Substitutions in a minibinder against a Halalkalicoccus nuclease-like protein

The target was a nuclease-like protein from Halalkalicoccus, possibly a single domain of it: MNRRTFLATAGVALSGPGIASAAPPTRPPIRLYSPASQLAADGSPLTDDSVVAAWAEPTAYNRTAGRSEPVRYDGSIPLVSIDGRVAGIGSMLVADPARQGGHATYADSNGRALLALWDALVDGTRVRWDATHDQYWSLDAFGRFRDLAGREGYELGSADAVDRSTLADADGLVVTTPPRAFDPEELDALAAFVDRGGALFLHDQATFRGLDETDNLNAIAERLDLAFRFNADEVNDDEANAGAPFEVLTTAYDPDQFV

The starting design was a 90-residue helical minibinder: GITKEEAKEMADELLEKVEEFKDDEVSAQEALDVAKEIIDKLEASEEYKELAKKAKKYYDVAKEAAEGGDFHKTEIVLHKLYFLLIKTLR

The predicted pose of the binder on its target:
Amino acid sequence: MNRRTFLATAGVALSGPGIASAAPPTRPPIRLYSPASQLAADGSPLTDDSVVAAWAEPTAYNRTAGRSEPVRYDGSIPLVSIDGRVAGIGSMLVADPARQGGHATYADSNGRALLALWDALVDGTRVRWDATHDQYWSLDAFGRFRDLAGREGYELGSADAVDRSTLADADGLVVTTPPRAFDPEELDALAAFVDRGGALFLHDQATFRGLDETDNLNAIAERLDLAFRFNADEVNDDEANAGAPFEVLTTAYDPDQFV
Amino acid sequence: GITKEEAKEMADELLEKVEEFKDDEVSAQEALDVAKEIIDKLEASEEYKELAKKAKKYYDVAKEAAEGGDFHKTEIVLHKLYFLLIKTLR
């Protein structure tokens, strides 16, 4: 039993997706801008609580964003999933508002949530952004978070290649929605990186038809034989939102991973 | 063809139009027209032909979203197009 779970449930048996406790020592909500959900490895709805670290609220729904109908959920929708030292995250979480046209800035809680996840998965202090797959969300889009992480002792930089020698100098690697596909040697380098204890953070976001970003993330997930895949959807919530349905709020996350 | 400096200026015009579209000051079509003008000029240049092909994918996605009334997606994709242009033209 961890301290956060104890605090969240003190005197109240209100643990579970989508419900704030009646005594709000509460999980502050995390905010996901235009998020996409995760699937099980076989492409079915992901329901495994041991894999999912954050769920959308019960009022959430998904809609078509990719080339075909997305997989739909009967139950809660997964927004963050973890397999070993690899996290799949349905949005950028911490991108600067200026790089998103002023939309959906992260709250302080987003920065703390991502740092808590880094503290759990990263063995070391050197975290790099992949800069080599035409990513829109390069490190320079994360200035606020870079400052926050730097104050917490992390050293952030960009990786100019995805190969064994470059990744040898990293303890964690961030891959944001990659428009360009990874070649087999790059996929092998990612597998070797994770096999030797590197932490990998795969950031999705709703991808519209004709952009291959989700497919390119799924090529990584397949190569690493991850317990999760990325859905071709956008998750919205007409009630639990930060001003628009695509600015999703959730408190339905594992406090051991995010607080 | 178009010079690098001219292409950067047109990309900045696109960002301005996308911001105006976000603020309901111009229509989605007005923002799409600026994007198409940039792409047409890049396509006419041998140097920027590959950038034009990449940019065309974003334009087509934004146009389809706008035709379906999904102006949030139109805005997202046009911002992605802008960043593709600026990153490539540095």

The site consisted largely of loops, presenting the target's aromatic Tyr136 and Phe208 and hydrophobic Leu211 among charged residues such as Arg63, Arg67, Asp134, Asp212 and Glu213. The binder faced it mainly with helices 3 and 4. All structures and binding effects are computed estimates that await experimental confirmation. Each round was compared with the baseline, the best design up to that point. Substituted residues are always the binder's, and the partners they contact are the target's.

The first round introduced Asp70→Ser in the loop between helices 3 and 4, where the aspartate formed a salt bridge with Arg63. Interaction with the target was predicted to be favoured, and the substitution was kept. Serine made no stable contact in this model, while the binder's His79 gained contact with Tyr136 and its Glu75 lost a hydrogen bond to His103. These shifts did not clearly explain the gain.

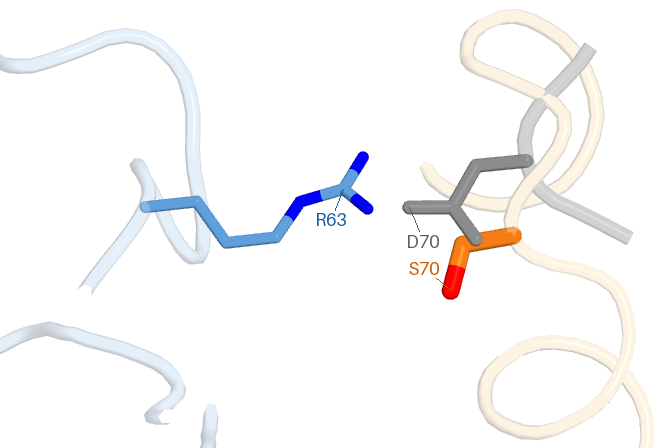
Asp70→Ser near the target's Arg63, with the old side chain in gray, the new in orange and target residues in blue. In every panel, a dashed line is a polar contact in that particular model; the text follows the consensus of the predictions, so the two can differ.

Round two combined Glu47→Lys, at a loop position with no lasting target contact, and Val61→Ser in helix 3, where valine lay against Phe208, Gly210 and Leu211. Predicted affinity increased, and both were carried forward. Lys47 stayed clear of the target, whereas Ser61 hydrogen-bonded to the Arg209 backbone. A small hydroxyl may suit this exposed backbone, but the two effects could not be separated.

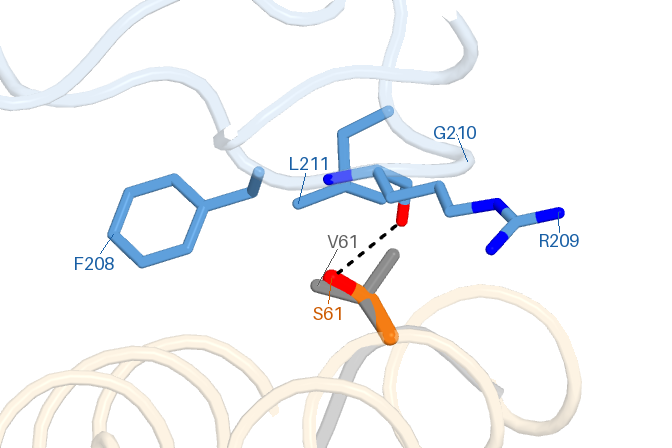
Val61→Ser with the target's Phe208, Arg209, Gly210 and Leu211.

Tyr58→Ile replaced a helix 3 ring that rested on Leu211. The computed effect on binding was strongly unfavourable. The variant could not be placed reliably on the target, suggesting that a shorter, branched side chain could not supply the ring's reach and broad surface.

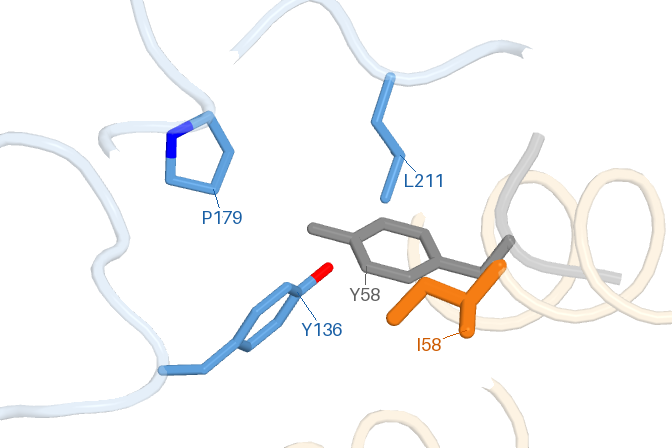
Tyr58→Ile with the target's Tyr136, Pro179 and Leu211.

Lys73→Val altered helix 4, where lysine touched Phe208 and hydrogen-bonded to the Thr207 backbone. It improved predicted affinity and joined the baseline. Valine kept only the Phe208 contact, and the binder's links to Arg209 and Tyr33 lapsed. Covering an aromatic ring with a compact hydrophobic group probably cost less than confining a flexible, charged lysine there.

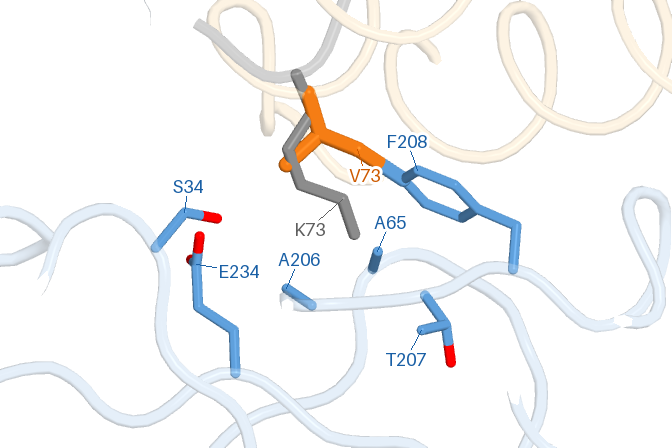
Lys73→Val with the target's Phe208, Thr207 and neighbouring residues.

Gly68→Gln added a side chain at the end of helix 3, where the glycine backbone hydrogen-bonded to Arg63. The predicted advantage lay with the baseline. Glutamine merely grazed the target's Thr64, Ala65 and Gly66, and the hydrogen bond disappeared. Glycine may allow a closer approach, or a backbone turn that other residues adopt less readily.

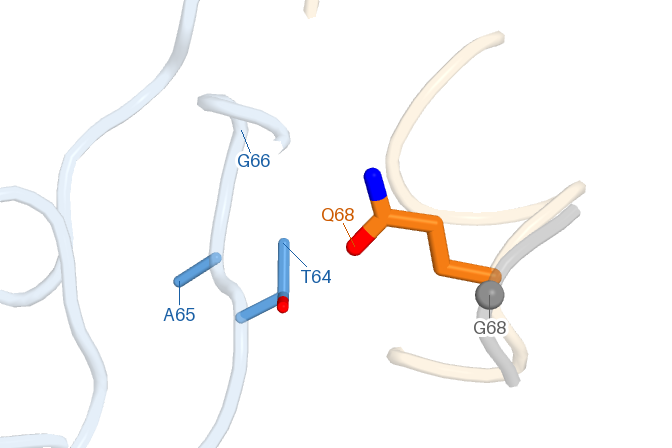
Gly68→Gln with the target's Thr64, Ala65 and Gly66.

Round six paired Lys57→Arg and Ala65→Glu in helix 3. The lysine formed a salt bridge with Asp212, and the alanine lightly touched the target's own Ala65. With both introduced, the modelled complex was much weaker. Arg57 kept the bridge and hydrogen-bonded to the Gly210 backbone, and Glu65 engaged Arg209, but the binder's Gly68 lost its bond to Arg63. The added polar contacts apparently did not compensate, although this round could not apportion the loss.

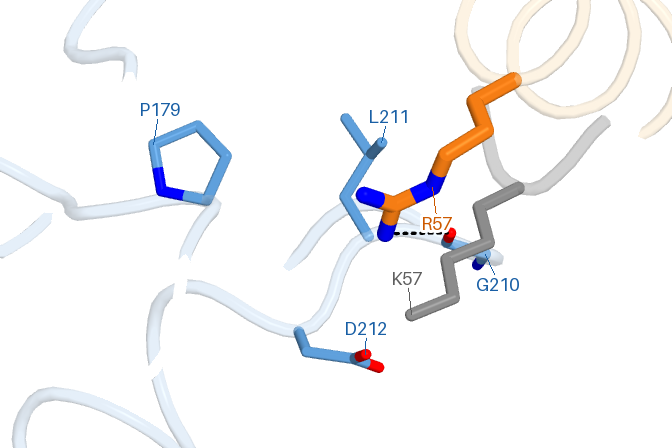
Lys57→Arg with the target's Pro179, Gly210, Leu211 and Asp212.

Glu75→Asp shortened a helix 4 side chain that brushed His103. Binding was predicted to be disfavoured. Aspartate made equally faint contact with Gly101, so the interface offered little explanation; its lower helix propensity may have contributed.

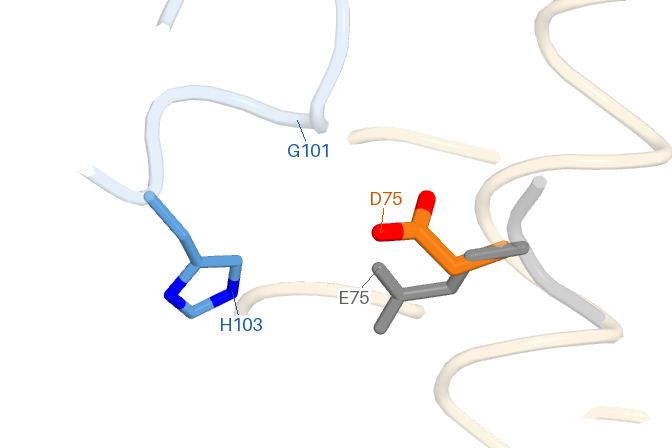
Glu75→Asp with the target's Gly101 and His103.

Glu64→Asn changed a helix 3 residue lying against Gly66. The variant's computed affinity decreased. Asparagine contacted Arg67 and Arg209, while the bond from the binder's Gly68 to Arg63 was lost. Removing a negative charge between these arginines plausibly reduced attraction.

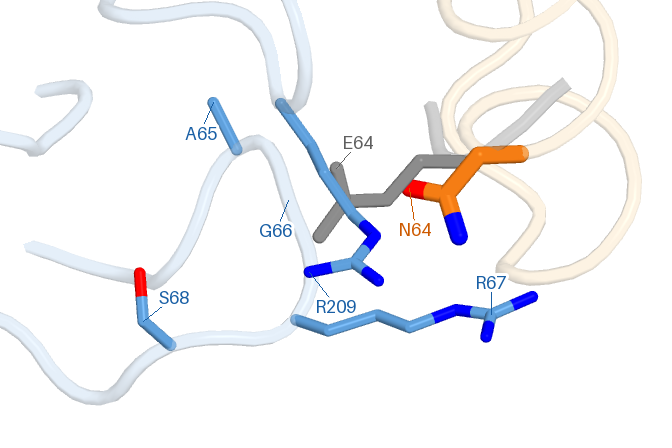
Glu64→Asn with the target's Gly66, Arg67, Arg209 and neighbouring residues.

Lys54→Glu reversed a helix 3 charge that paired with Asp134. Its predicted effect on binding was unfavourable. Glutamate found no partner, and the binder's Lys57 and Gly68 lost their links to Asp212 and Arg63. Repulsion from this acidic patch was the likely cause.

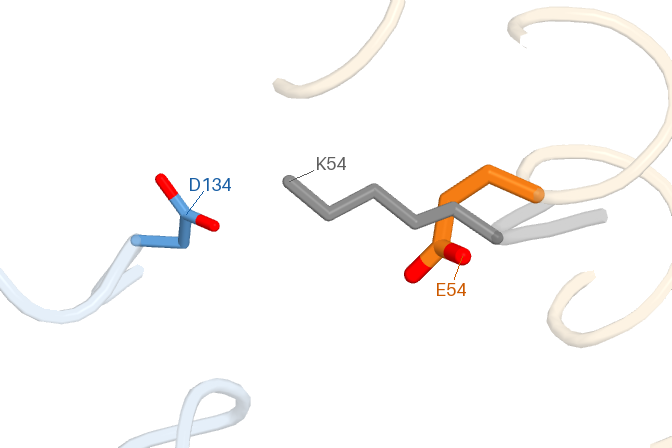
Lys54→Glu with the target's Asp134.

Round ten applied Ala65→Glu alone, replacing the methyl group that skimmed the target's Ala65. It greatly weakened predicted affinity. The binder shifted on the target, its Gly68 lost the bond to Arg63, and glutamate only grazed the target's Ala65, Gly66 and Phe208. A larger, charged group seemed to fit poorly here, which could also account for round six.

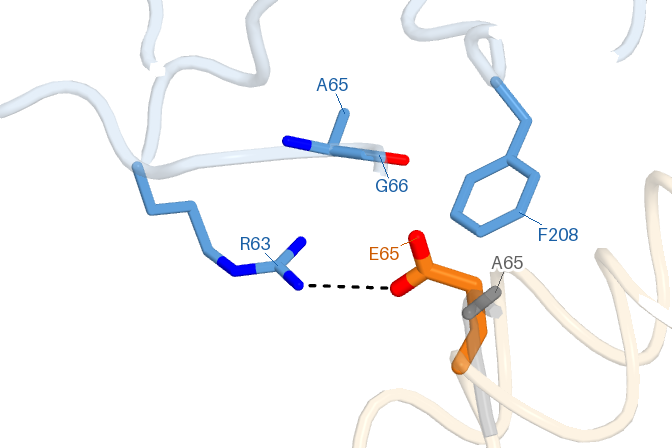
Ala65→Glu with the target's Arg63, Ala65, Gly66 and Phe208.

Glu67→Arg replaced the helix 3 glutamate that formed a salt bridge with the target's Arg67. The computed comparison went to the baseline. The new arginine held no stable contact, as expected of like charges facing each other.

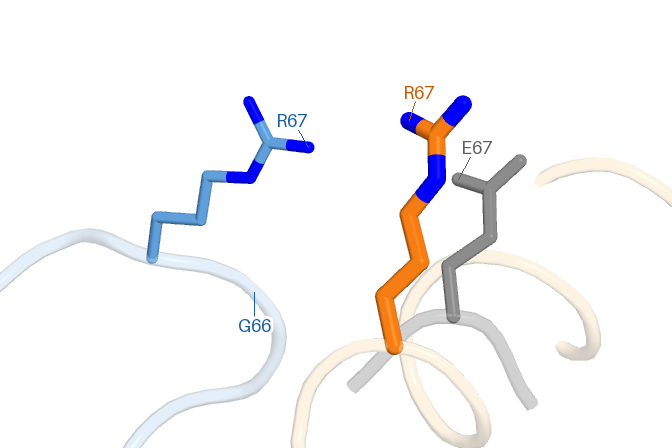
Glu67→Arg with the target's Gly66 and Arg67.

Glu67→Gln put a neutral residue of similar size in place of the same bridging glutamate. The complex was predicted to be weaker. Glutamine also failed to engage the target, implying that the negative charge itself mattered, beyond simply avoiding repulsion.

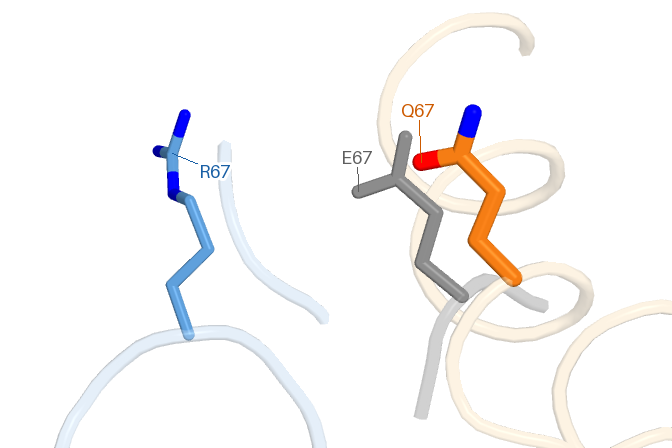
Glu67→Gln with the target's Arg67.

Lys80→His altered a helix 4 residue that lay along Tyr136 and formed a salt bridge with Glu213. Interaction was strongly disfavoured in the prediction. Histidine retained the tyrosine contact but not the bridge, and the binder's Lys57 parted from Asp212. Being shorter and mostly neutral, histidine probably could not combine packing and charge pairing as lysine did.

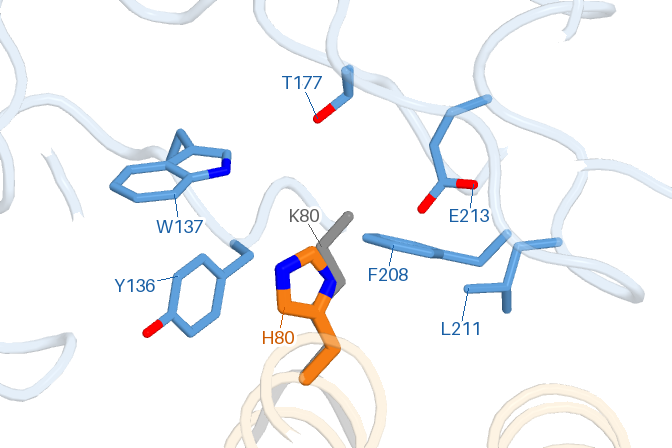
Lys80→His with the target's Tyr136, Glu213 and neighbouring residues.

His79→Gly removed the adjacent helix 4 side chain, which also pressed against Tyr136. Predicted affinity fell sharply. Glycine scarcely reached the tyrosine, and the binder's links to Asp212 and Arg63 were lost. Both the missing ring and a more flexible helix may have been responsible.

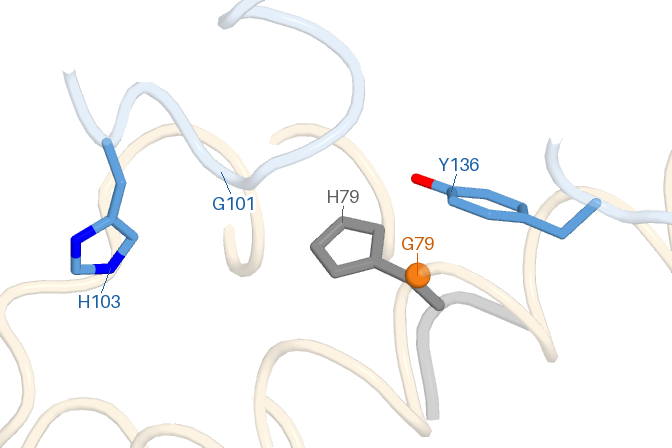
His79→Gly with the target's Gly101, His103 and Tyr136.

Round fifteen combined Ser70→Trp and Lys80→Ile. In the baseline, the loop serine now hydrogen-bonded to Arg63, and the lysine engaged Tyr136 and Glu213. The computed effect was strongly unfavourable. Trp70 spread over the target's Arg63, Thr64, Ala65 and Glu234, and Ile80 met Tyr136 and Trp137. Both original polar interactions were gone, and extra nonpolar contact apparently could not replace them.

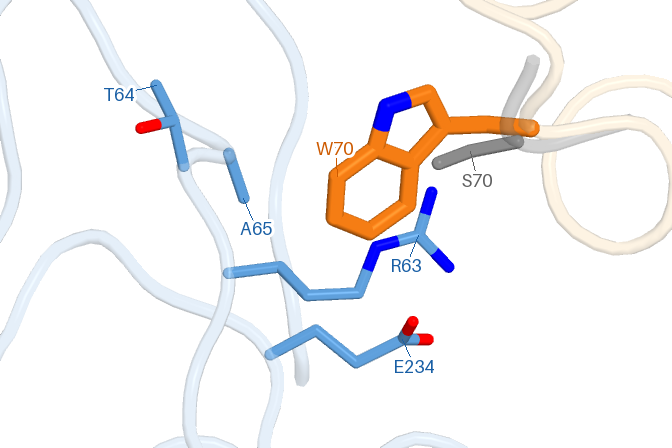
Ser70→Trp with the target's Arg63, Thr64, Ala65 and Glu234.

Ser70→Trp was then made alone, again replacing the hydroxyl bonded to Arg63. It weakened predicted affinity, though less than the pair had. Tryptophan covered the same patch plus Phe208, but neither it nor the binder's Gly68 hydrogen-bonded to Arg63. Its bulk probably obstructed this close approach, and the milder loss suggested that Lys80→Ile had carried its own cost.

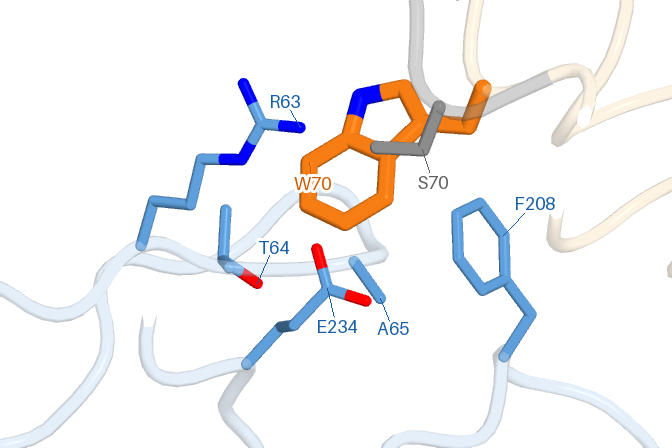
Ser70→Trp with the target's Arg63, Thr64, Ala65, Phe208 and Glu234.

Ala65→Gly removed the helix 3 methyl group beside the target's Ala65. The baseline held the predicted advantage. Glycine made only marginal contact with Phe208. Taken with the glutamate result, this suggested that alanine was small enough to fit while still supporting the helix.

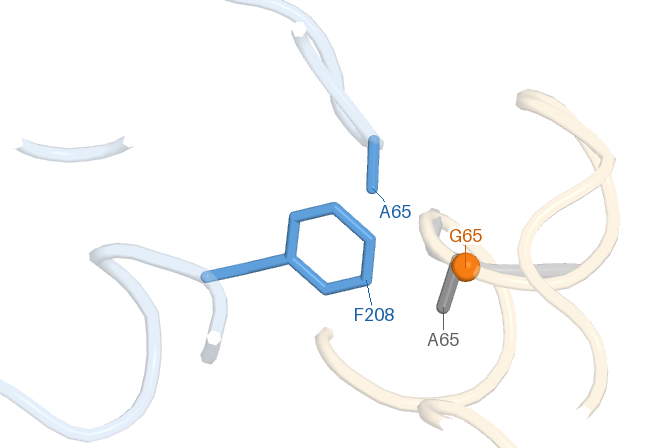
Ala65→Gly with the target's Ala65 and Phe208.

The best design was that of round four, carrying Glu47→Lys, Val61→Ser, Asp70→Ser and Lys73→Val. Its interface was modelled with confidence, and it was predicted to bind far better than the starting design.

Its sequence was: GITKEEAKEMADELLEKVEEFKDDEVSAQEALDVAKEIIDKLEASEKYKELAKKAKKYYDSAKEAAEGGSFHVTEIVLHKLYFLLIKTLR

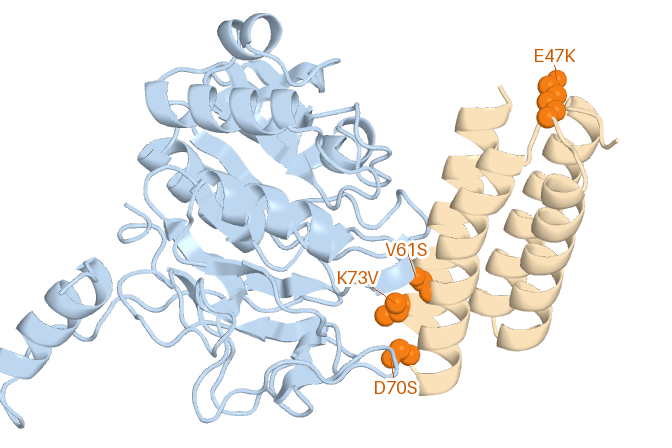
The final complex, with the target in pale blue, the binder in pale orange and side chains differing from the start as orange spheres.

Overall, the predictions favoured a binder that covered the target's exposed hydrophobic groups: an aromatic Tyr58 on Leu211, a compact Val73 on Phe208, and the His79 ring and long Lys80 chain on Tyr136. Around these they favoured complementary charges, with Lys80 paired to Glu213, Lys54 to Asp134 and Glu67 to the target's Arg67. Glutamate was also preferred at binder positions 64 and 75. The binder's Lys57 bridged to Asp212, though its contribution was never isolated.

Near the target's loop following Arg63, the predictions favoured small binder residues, namely Ala65, Gly68 and Ser70. They argued against adding bulk there, neutralising or reversing the paired charges, trimming the rings at positions 58 and 79, or placing glycine within the contact helices.